# Design review: a minibinder against RsfS

The target was the bacterial ribosomal silencing factor RsfS.

Target sequence: MKDPLLVCESALEDMKAQDVKVISLKDRGTYTDNLIVATGTSSTHVQSIADRIVEYLTKSGHIVDSIEGTPNNQWVIVDAGDVVVHVFQEEQRKLYNIEKLYVHDFDFDDDEKDAQGNLNAS

Starting binder sequence: DELILKFIIRVLERLEKIAPKNRKYQKYIIKQLSPFYVQHVDDPDEEIEKIFKKIIKAADEAKDEKEYKKEYKKLLKALIKKLKKELKKAQQ

The two are predicted to dock like this:
């Protein structure tokens, strides 16, 4: 089964999504989300990107748990469990700035108790 | 408000069920979500804001990890429950 992250990236590339950023949400084997943030140039473009992501995931045997934000298409969330894709129009991407919520989740060396059991050194 | 609340609830539910159980990571996410909620929800519930603050306070002030985890679990569950009630109102 093809990596769901690679499947989503392929759909985003094919639909010419802009400013694609991948953020890995690490938890040493127990929380392995990948977050993708991308920009569509219009409501129609955002919808088309989201539709292609769902199509490619489904054809690759992945389950899409939910799709939120349609038909408004200012911010669409495609949740496929291990990967979650956020497709924004540019104004909404800047407004919500969800990327900042996750900036520091890669380095929690100060909490050695959880690193011993839950985070396992990379 | 519906999409905002769904996003926050999803983050919190993953934080409750599958994310790392360490104090620093949990505090960081909560500290980012609190102002996000206030900024983007049209009529923020003061009780929800208080729960966000209580979680941050517990992370700062708990004397040991056991006390923190007990308080955190209770407060996070209450936070999710109140946000889900707010979501149902937004869907009406």
């Amino acid at each position: 089964m093809k990596d769901p992250l690679l499947v989503c990236e392929s759909a985003l590339e094919d639909m010419k999504a802009q400013d694609v950023k991948v953020i890995s949400l690490k938890d040493r084997g127990t929380y392995t989300d990948n977050l993708i943030v991308a920009t569509g140039t219009s409501s129609t473009h955002v919808q088309s990107i989201a539709d292609r992501i769902v199509e490619y995931l489904t054809k690759s045997g992945h389950i899409v748990d939910s799709i939120e934000g349609t038909p408004n298409n200012q911010w669409v969330i495609v949740d496929a469990g291990d990967v979650v894709v956020h497709v924004f129009q540019e104004e909404q991407r800047k407004l919500y700035n969800i990327e900042k919520l996750y900036v520091h989740d890669f380095d929690f060396d100060d909490d050695e108790k959880d690193a011993q059991g839950n985070l396992n050194a990379s | 408000d519906e999409l905002i609340l769904k996003f926050i609830i999803r983050v919190l539910e993953r934080l409750e069920k599958i994310a790392p159980k360490n104090r620093k990571y949990q505090k960081y996410i909560i500290k980012q979500l609190s102002p996000f909620y206030v900024q983007h929800v049209d009529d923020p519930d003061e009780e929800i804001e208080k729960i966000f603050k209580k979680i941050i306070k517990a992370a700062d002030e708990a004397k040991d990890e056991k006390e923190y985890k007990k308080e955190y679990k209770k407060l996070l569950k209450a936070l999710i429950k109140k946000l889900k009630k707010e979501l149902k109102k937004a869907q009406q």

All structures and outcomes here were computed predictions, and none was measured in a laboratory.

## Round 1: Arg14Lys

The Arg14Lys substitution was predicted to spare affinity for the target. On the binder's first helix, lysine kept arginine's salt bridge to target Asp33, as its shared positive charge allowed. It added a hydrogen bond to the backbone of target Gly81 without evident benefit, and the starting binder remained the working design.

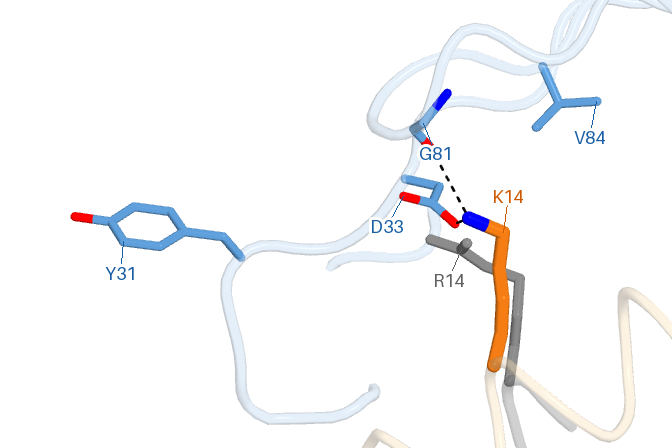
Arg14Lys near target Asp33 and Gly81, with the old side chain gray, the new one orange and target residues blue. The close-ups each come from a single predicted structure, whose polar contacts are dashed; a bond that most other predictions lack is treated as absent in the text.

## Round 2: Lys6Arg+Tyr28Phe

With Lys6Arg+Tyr28Phe applied, modelled binding weakened. Binder position 6 kept its salt bridge to target Glu68. On the second helix, Phe28 traded tyrosine's hydrogen bond to the backbone of target Lys100 for packing against target Leu101, Tyr102, His104 and Phe106. The missing hydroxyl may have mattered, although neither substitution was tested alone.

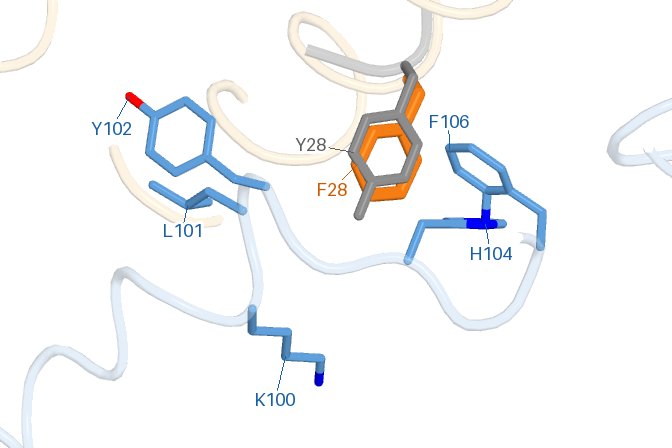
Tyr28Phe near target Lys100, Leu101 and Tyr102, with the old binder laid onto the new pose.

## Round 3: Ile4Leu+Tyr25Leu

The Ile4Leu+Tyr25Leu binder was predicted to perform like the working design and was not kept. Leu4, an isomer of the original residue, still lay against target Trp75 and Tyr96. On the second helix, Leu25 reached target Phe106, whereas tyrosine had lacked a consistent partner.

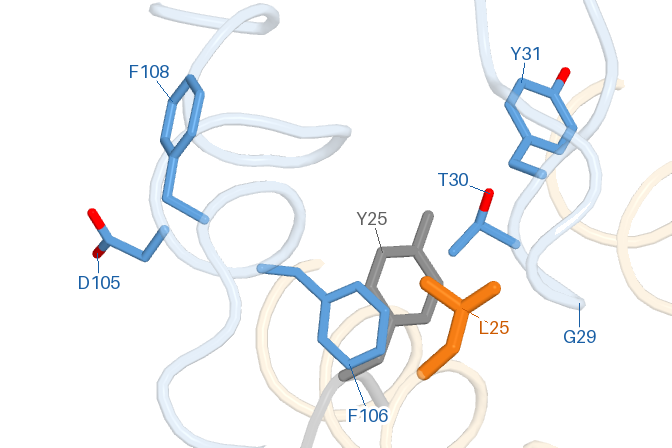
Tyr25Leu near target Tyr31, Phe106 and Phe108.

## Round 4: Lys24Phe

Lys24Phe compromised predicted affinity. This second-helix position stayed peripheral, grazing target Asp111 before and Phe108 afterward. The binder shifted, gaining some packing elsewhere but losing the salt bridge from its Arg14 to target Asp33. These mixed changes offered no clear explanation.

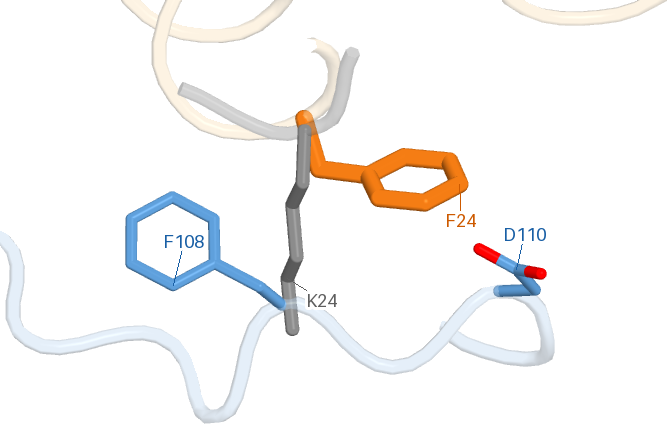
Lys24Phe near target Phe108 and Asp110, with the old binder laid onto the new pose.

## Round 5: Asn22Pro

With Asn22Pro, binding was expected to persist unchanged. In a binder loop, asparagine had only brushed target Asp111, while proline rested against target Phe108. A nonpolar ring suits an aromatic neighbor, but the contact brought no clear advantage and proline was not adopted.

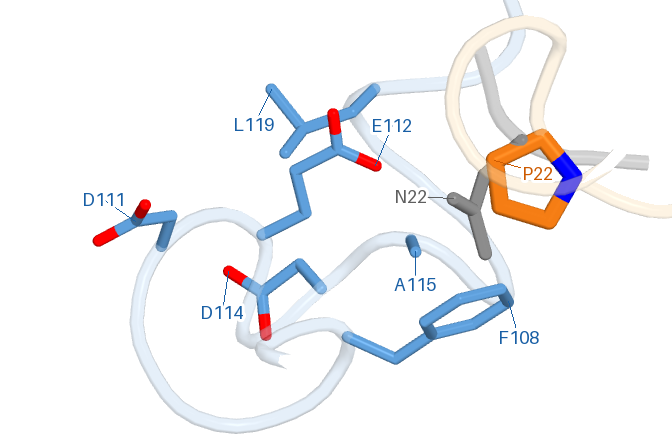
Asn22Pro near target Phe108 and Asp111.

## Round 6: Tyr28Phe+Gln32Leu

The Tyr28Phe+Gln32Leu binder underperformed the working design in prediction. Phe28 again gave up the hydrogen bond to the backbone of target Lys100, this time meeting target Phe106 and Phe108. One turn along, Leu32 kept glutamine's contact with target Leu101 and added Lys100. Together with round 2, this suggested, without proving, that extra packing was a poor replacement for the hydrogen bond.

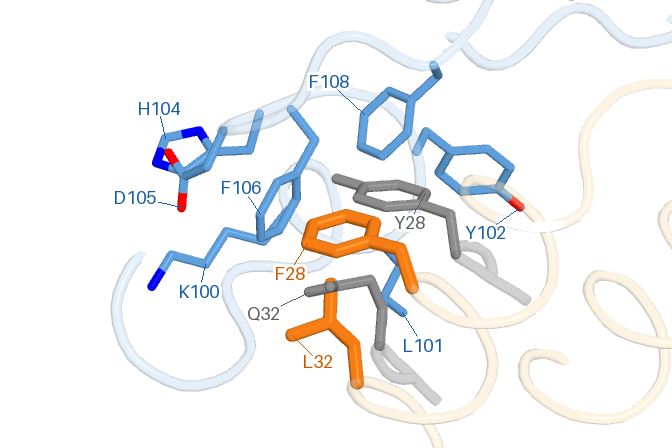
Tyr28Phe and Gln32Leu near target Lys100, Leu101, Phe106 and Phe108.

## Round 7: Tyr25Phe+Tyr28Ile

Tyr25Phe+Tyr28Ile severely compromised predicted affinity. Binder Tyr25 had held no stable contact, while Tyr28 had bonded to the backbone of target Lys100, which isoleucine's side chain cannot do. The variant could not be placed reliably on the target, so the cause remained uncertain.

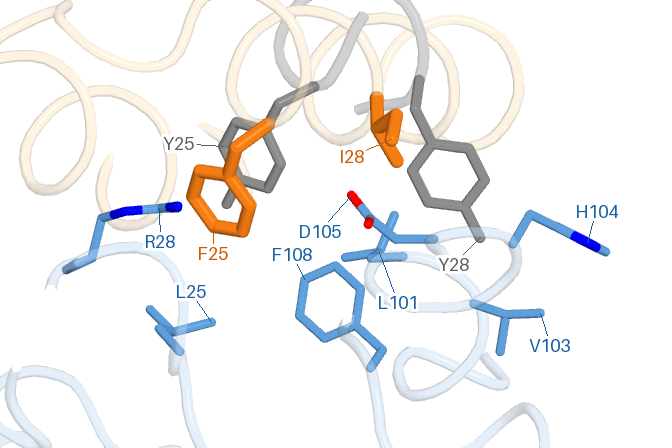
Tyr25Phe and Tyr28Ile with target Arg28, Leu101, His104 and Phe108.

## Round 8: Phe7Gly

When Phe7Gly was applied, modelled binding weakened sharply. On the first helix, Phe7 had nestled among target Trp75, His86, Ile98 and Leu101; with glycine, no dependable arrangement of the complex emerged. Removing the ring probably emptied a largely hydrophobic pocket, and glycine may also have loosened the helix.

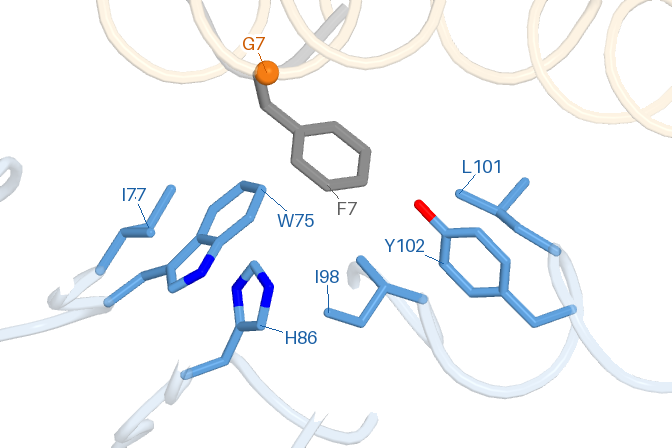
Phe7Gly laid onto the earlier design's pose, near target Trp75, His86, Ile98 and Leu101.

## Round 9: Phe36Lys

The Phe36Lys binder was predicted to fall far short of the working design. On the second helix, Phe36 had covered target Tyr96 and Ile98. Lysine instead formed hydrogen bonds to the backbone of target Tyr96 and Asn97 in a shifted pose. A charged chain apparently suited this nonpolar surface poorly, even with polar partners available.

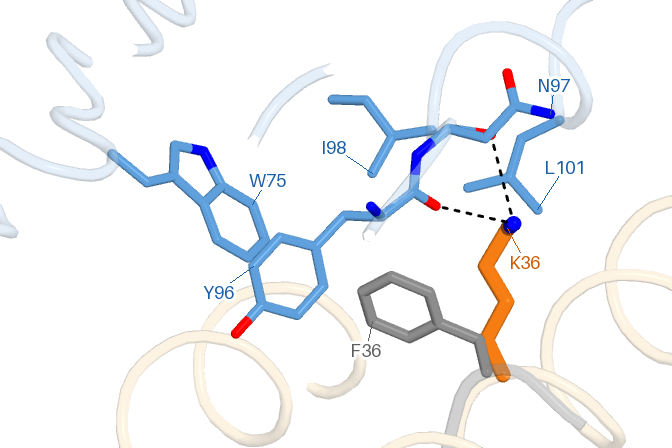
Phe36Lys near target Tyr96, Asn97 and Ile98.

## Round 10: Lys31Glu+His40Phe

Lys31Glu+His40Phe boosted predicted affinity, and both second-helix substitutions entered the working design. Position 31 had no persistent target contact before or after. Phe40 lay against target Leu95 and Tyr96, as histidine had, and binder Leu33 gained contact with target Leu101. The more hydrophobic ring plausibly fitted its patch better, but its effect was not separated from the charge reversal.

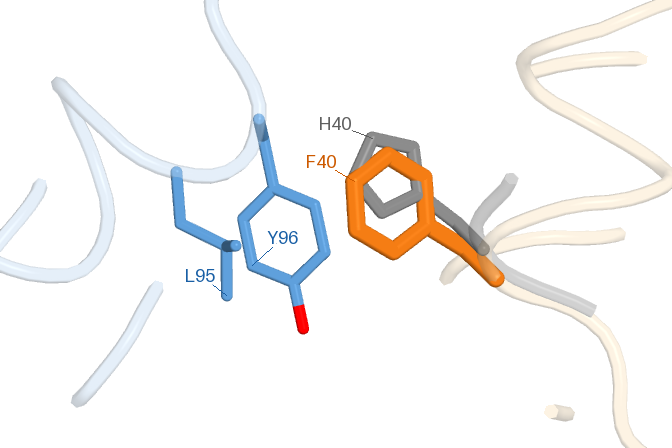
His40Phe beside target Leu95 and Tyr96.

## Round 11: Val11Glu

With Val11Glu, binding was expected to strengthen, and the substitution was carried forward. On the first helix, valine had scarcely reached target Tyr102. The longer glutamate packed against that residue and formed a hydrogen bond with it, which seemingly outweighed the lost packing between binder Arg14 and target Asp33.

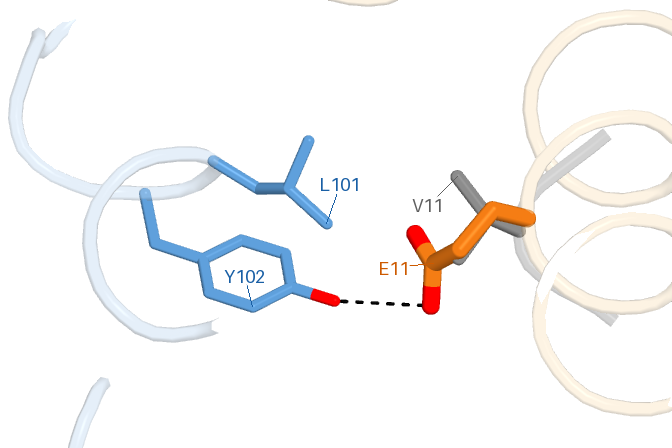
Val11Glu beside target Leu101 and Tyr102.

## Round 12: Arg10Phe+Gln32Arg

The Arg10Phe+Gln32Arg binder was computed to underperform the working design by a wide margin. On the first helix, Phe10 lay against target Asp79 and Val84 but could not reproduce arginine's salt bridge to Asp79. Binder position 32 still touched target Leu101. The lost charge pair was the likelier cause, although Arg32 could have contributed.

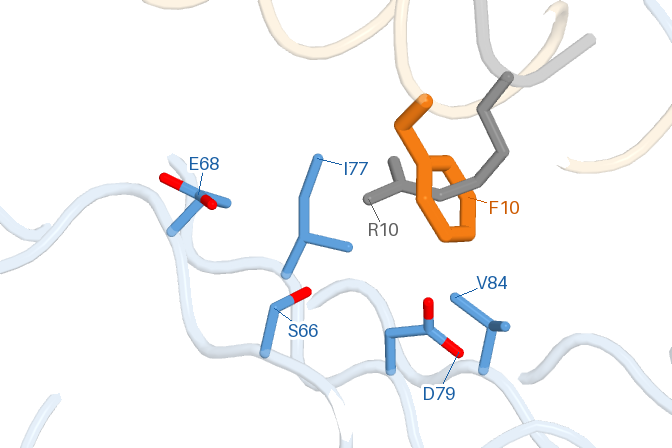
Arg10Phe near target Glu68, Asp79 and Val84.

## Round 13: Arg10His

Arg10His reduced predicted affinity. Histidine, shorter and mostly uncharged at neutral pH, lost the salt bridge to target Asp79 and found no lasting replacement. This single substitution supported the inference that the acidic patch favored a long, positive side chain.

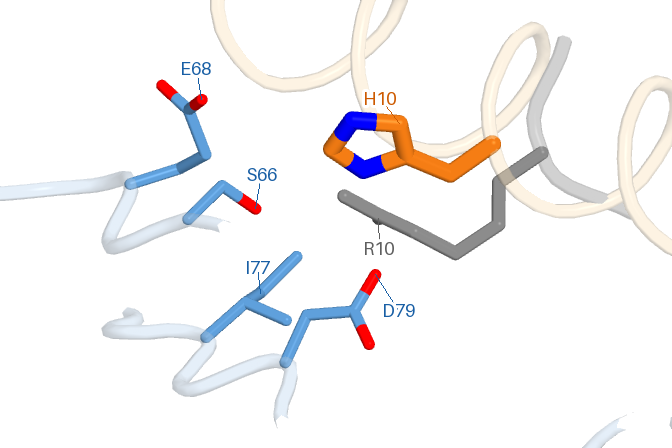
Arg10His near target Ser66, Glu68 and Asp79.

## Round 14: Leu3Met

When Leu3Met was applied, modelled binding weakened. Near the start of the first helix, methionine kept leucine's contacts with target Glu68, Trp75 and Ile77 and added Gly69, while binder Phe36 lost touch with target Trp75. Methionine's flexibility may have carried a cost, but the contacts did not settle the question.

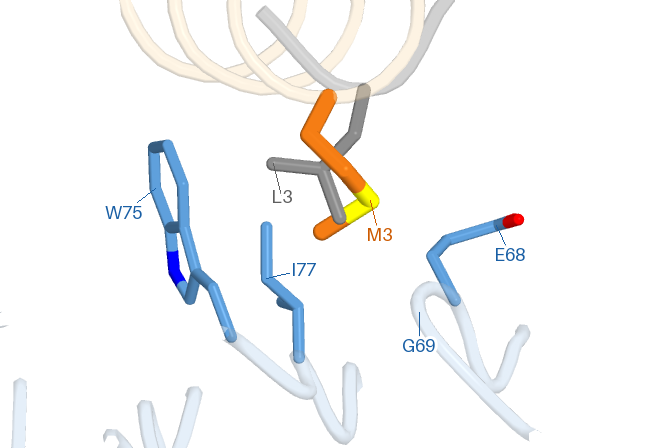
Leu3Met near target Glu68, Gly69, Trp75 and Ile77.

## Round 15: Tyr25Ile

The Tyr25Ile binder was predicted to trail the working design. By this stage, binder Tyr25 rested against target Arg28 and Phe106, and isoleucine retained only Phe106. An aromatic ring may have offered the target arginine a broader surface than the short, branched chain could.

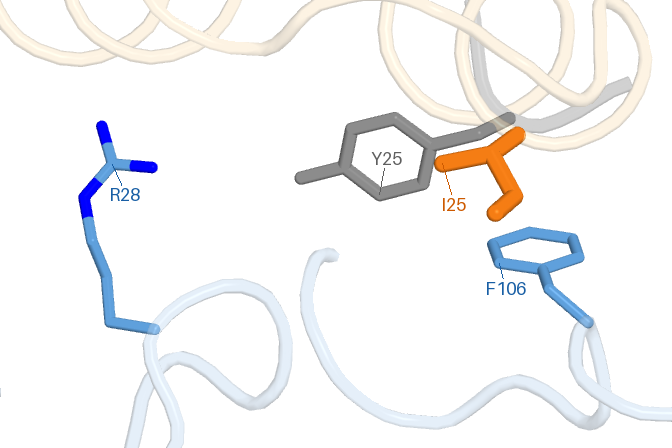
Tyr25Ile near target Arg28 and Phe106.

## Round 16: Ile4Pro

Ile4Pro raised predicted affinity and joined the working design. Proline only skimmed target Trp75 and Tyr96, where isoleucine had packed, so the local contacts did not explain the gain. Elsewhere, binder Ile18 met target Thr30, binder Tyr25 met target Phe108, and binder Glu2 no longer sat near the like-charged target Glu68, although binder Phe36 lost target Ile98. Proline is often tolerated in a helix's first turn and may have helped indirectly.

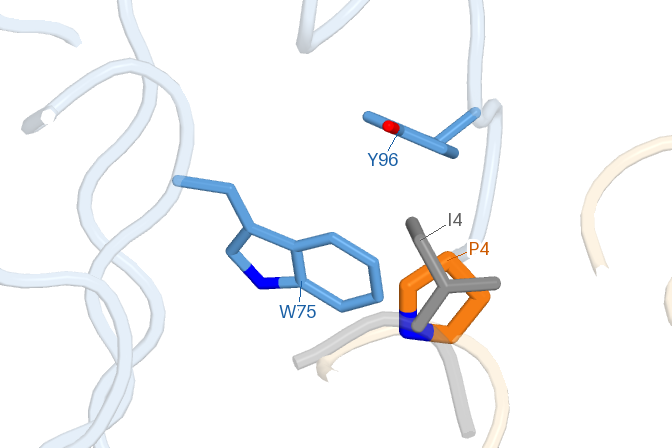
Ile4Pro beside target Trp75 and Tyr96.

## Round 17: Leu3Ala+Phe7Leu

With Leu3Ala+Phe7Leu, binding was expected to weaken. Both first-helix side chains shrank: Ala3 lost target Glu68, and Leu7 kept target Trp75 and Ile98 but lost His86 and Leu101. The salt bridge from binder Lys6 to target Glu68 also broke as the pose moved. Poorer filling of the site was a reasonable explanation, with each substitution's share unknown.

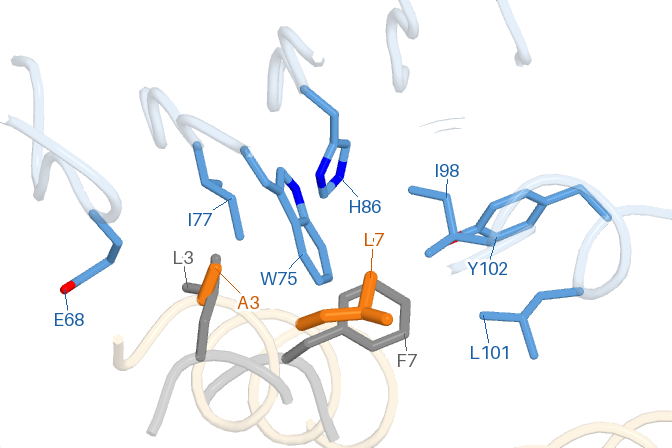
Leu3Ala and Phe7Leu near target Glu68, Trp75, His86 and Leu101.

## Round 18: Arg10His+Tyr25Phe

The Arg10His+Tyr25Phe binder fell far below the working design in prediction. Binder Arg10 had by now formed salt bridges to target Glu68 and Asp79 and a hydrogen bond to Ser66, all of which histidine lost. Binder Phe25 kept target Arg28 and exchanged Phe108 for Phe106. Given round 13, position 10 probably accounted for at least part of the drop.

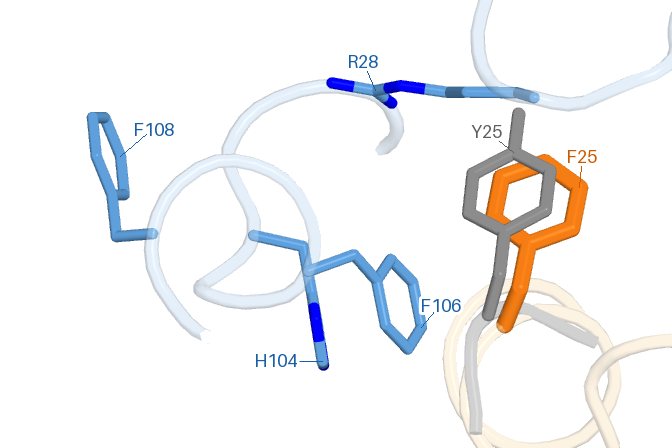
Tyr25Phe near target Arg28, Phe106 and Phe108.

## Round 19: Asp60Lys

Asp60Lys left predicted affinity about the same and was not retained. Neither side chain engaged the target from this position on the third helix, which probably explained why reversing the charge mattered so little.

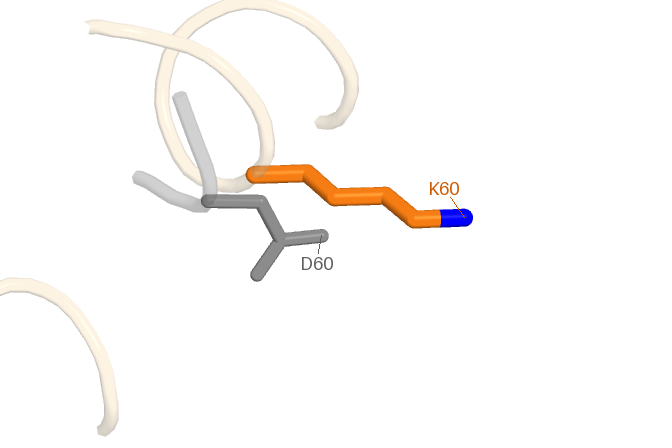
Asp60Lys, with no target residue close enough to be drawn.

## Final design: Ile4Pro+Val11Glu+Lys31Glu+His40Phe

The best design was the one reached in round 16. It was predicted to bind far better than the starting binder, with a confidently modelled interface.

Final binder sequence: DELPLKFIIRELERLEKIAPKNRKYQKYIIEQLSPFYVQFVDDPDEEIEKIFKKIIKAADEAKDEKEYKKEYKKLLKALIKKLKKELKKAQQ

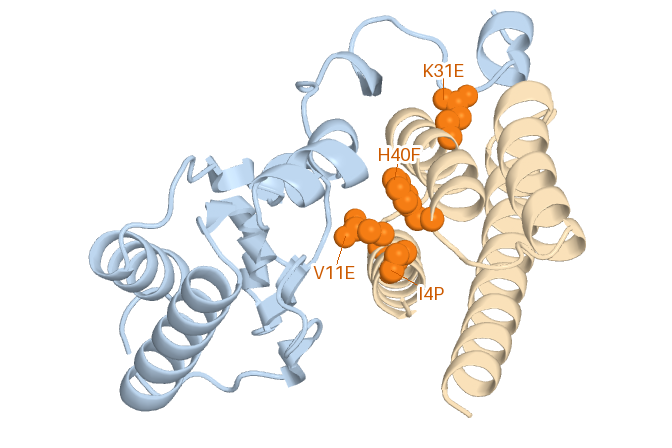
The final complex, with the target pale blue, the binder pale orange and side chains that differ from the start as orange spheres.

## What the predictions favored against RsfS

The binder's first two helices carried most of the interface. The predictions favored large hydrophobic side chains at its center: Phe7 among target Trp75, His86, Ile98 and Leu101, Phe36 against target Trp75 and Tyr96, and Leu3 against target Trp75 and Ile77. Binder Phe40 covered target Leu95 and Tyr96, although its benefit was seen only together with Glu31.

Around that center, they favored polar side chains with enough reach, chiefly a positive Arg10 facing target Glu68 and Asp79, and Glu11 bonding to target Tyr102. Binder Lys6 also paired with target Glu68. Aromatic Tyr25 was preferred to isoleucine beside target Arg28. Binder Tyr28 appeared worth keeping for its bond to the backbone of target Lys100, though it was never changed alone. Proline was favored at binder position 4, for unclear reasons.

The predictions argued against removing the ring at binder position 7, putting lysine at 36, giving up the positive charge at 10, or using methionine at 3 or phenylalanine at 24. Added packing alone was a poor guide to predicted affinity, especially where it replaced a salt bridge or hydrogen bond.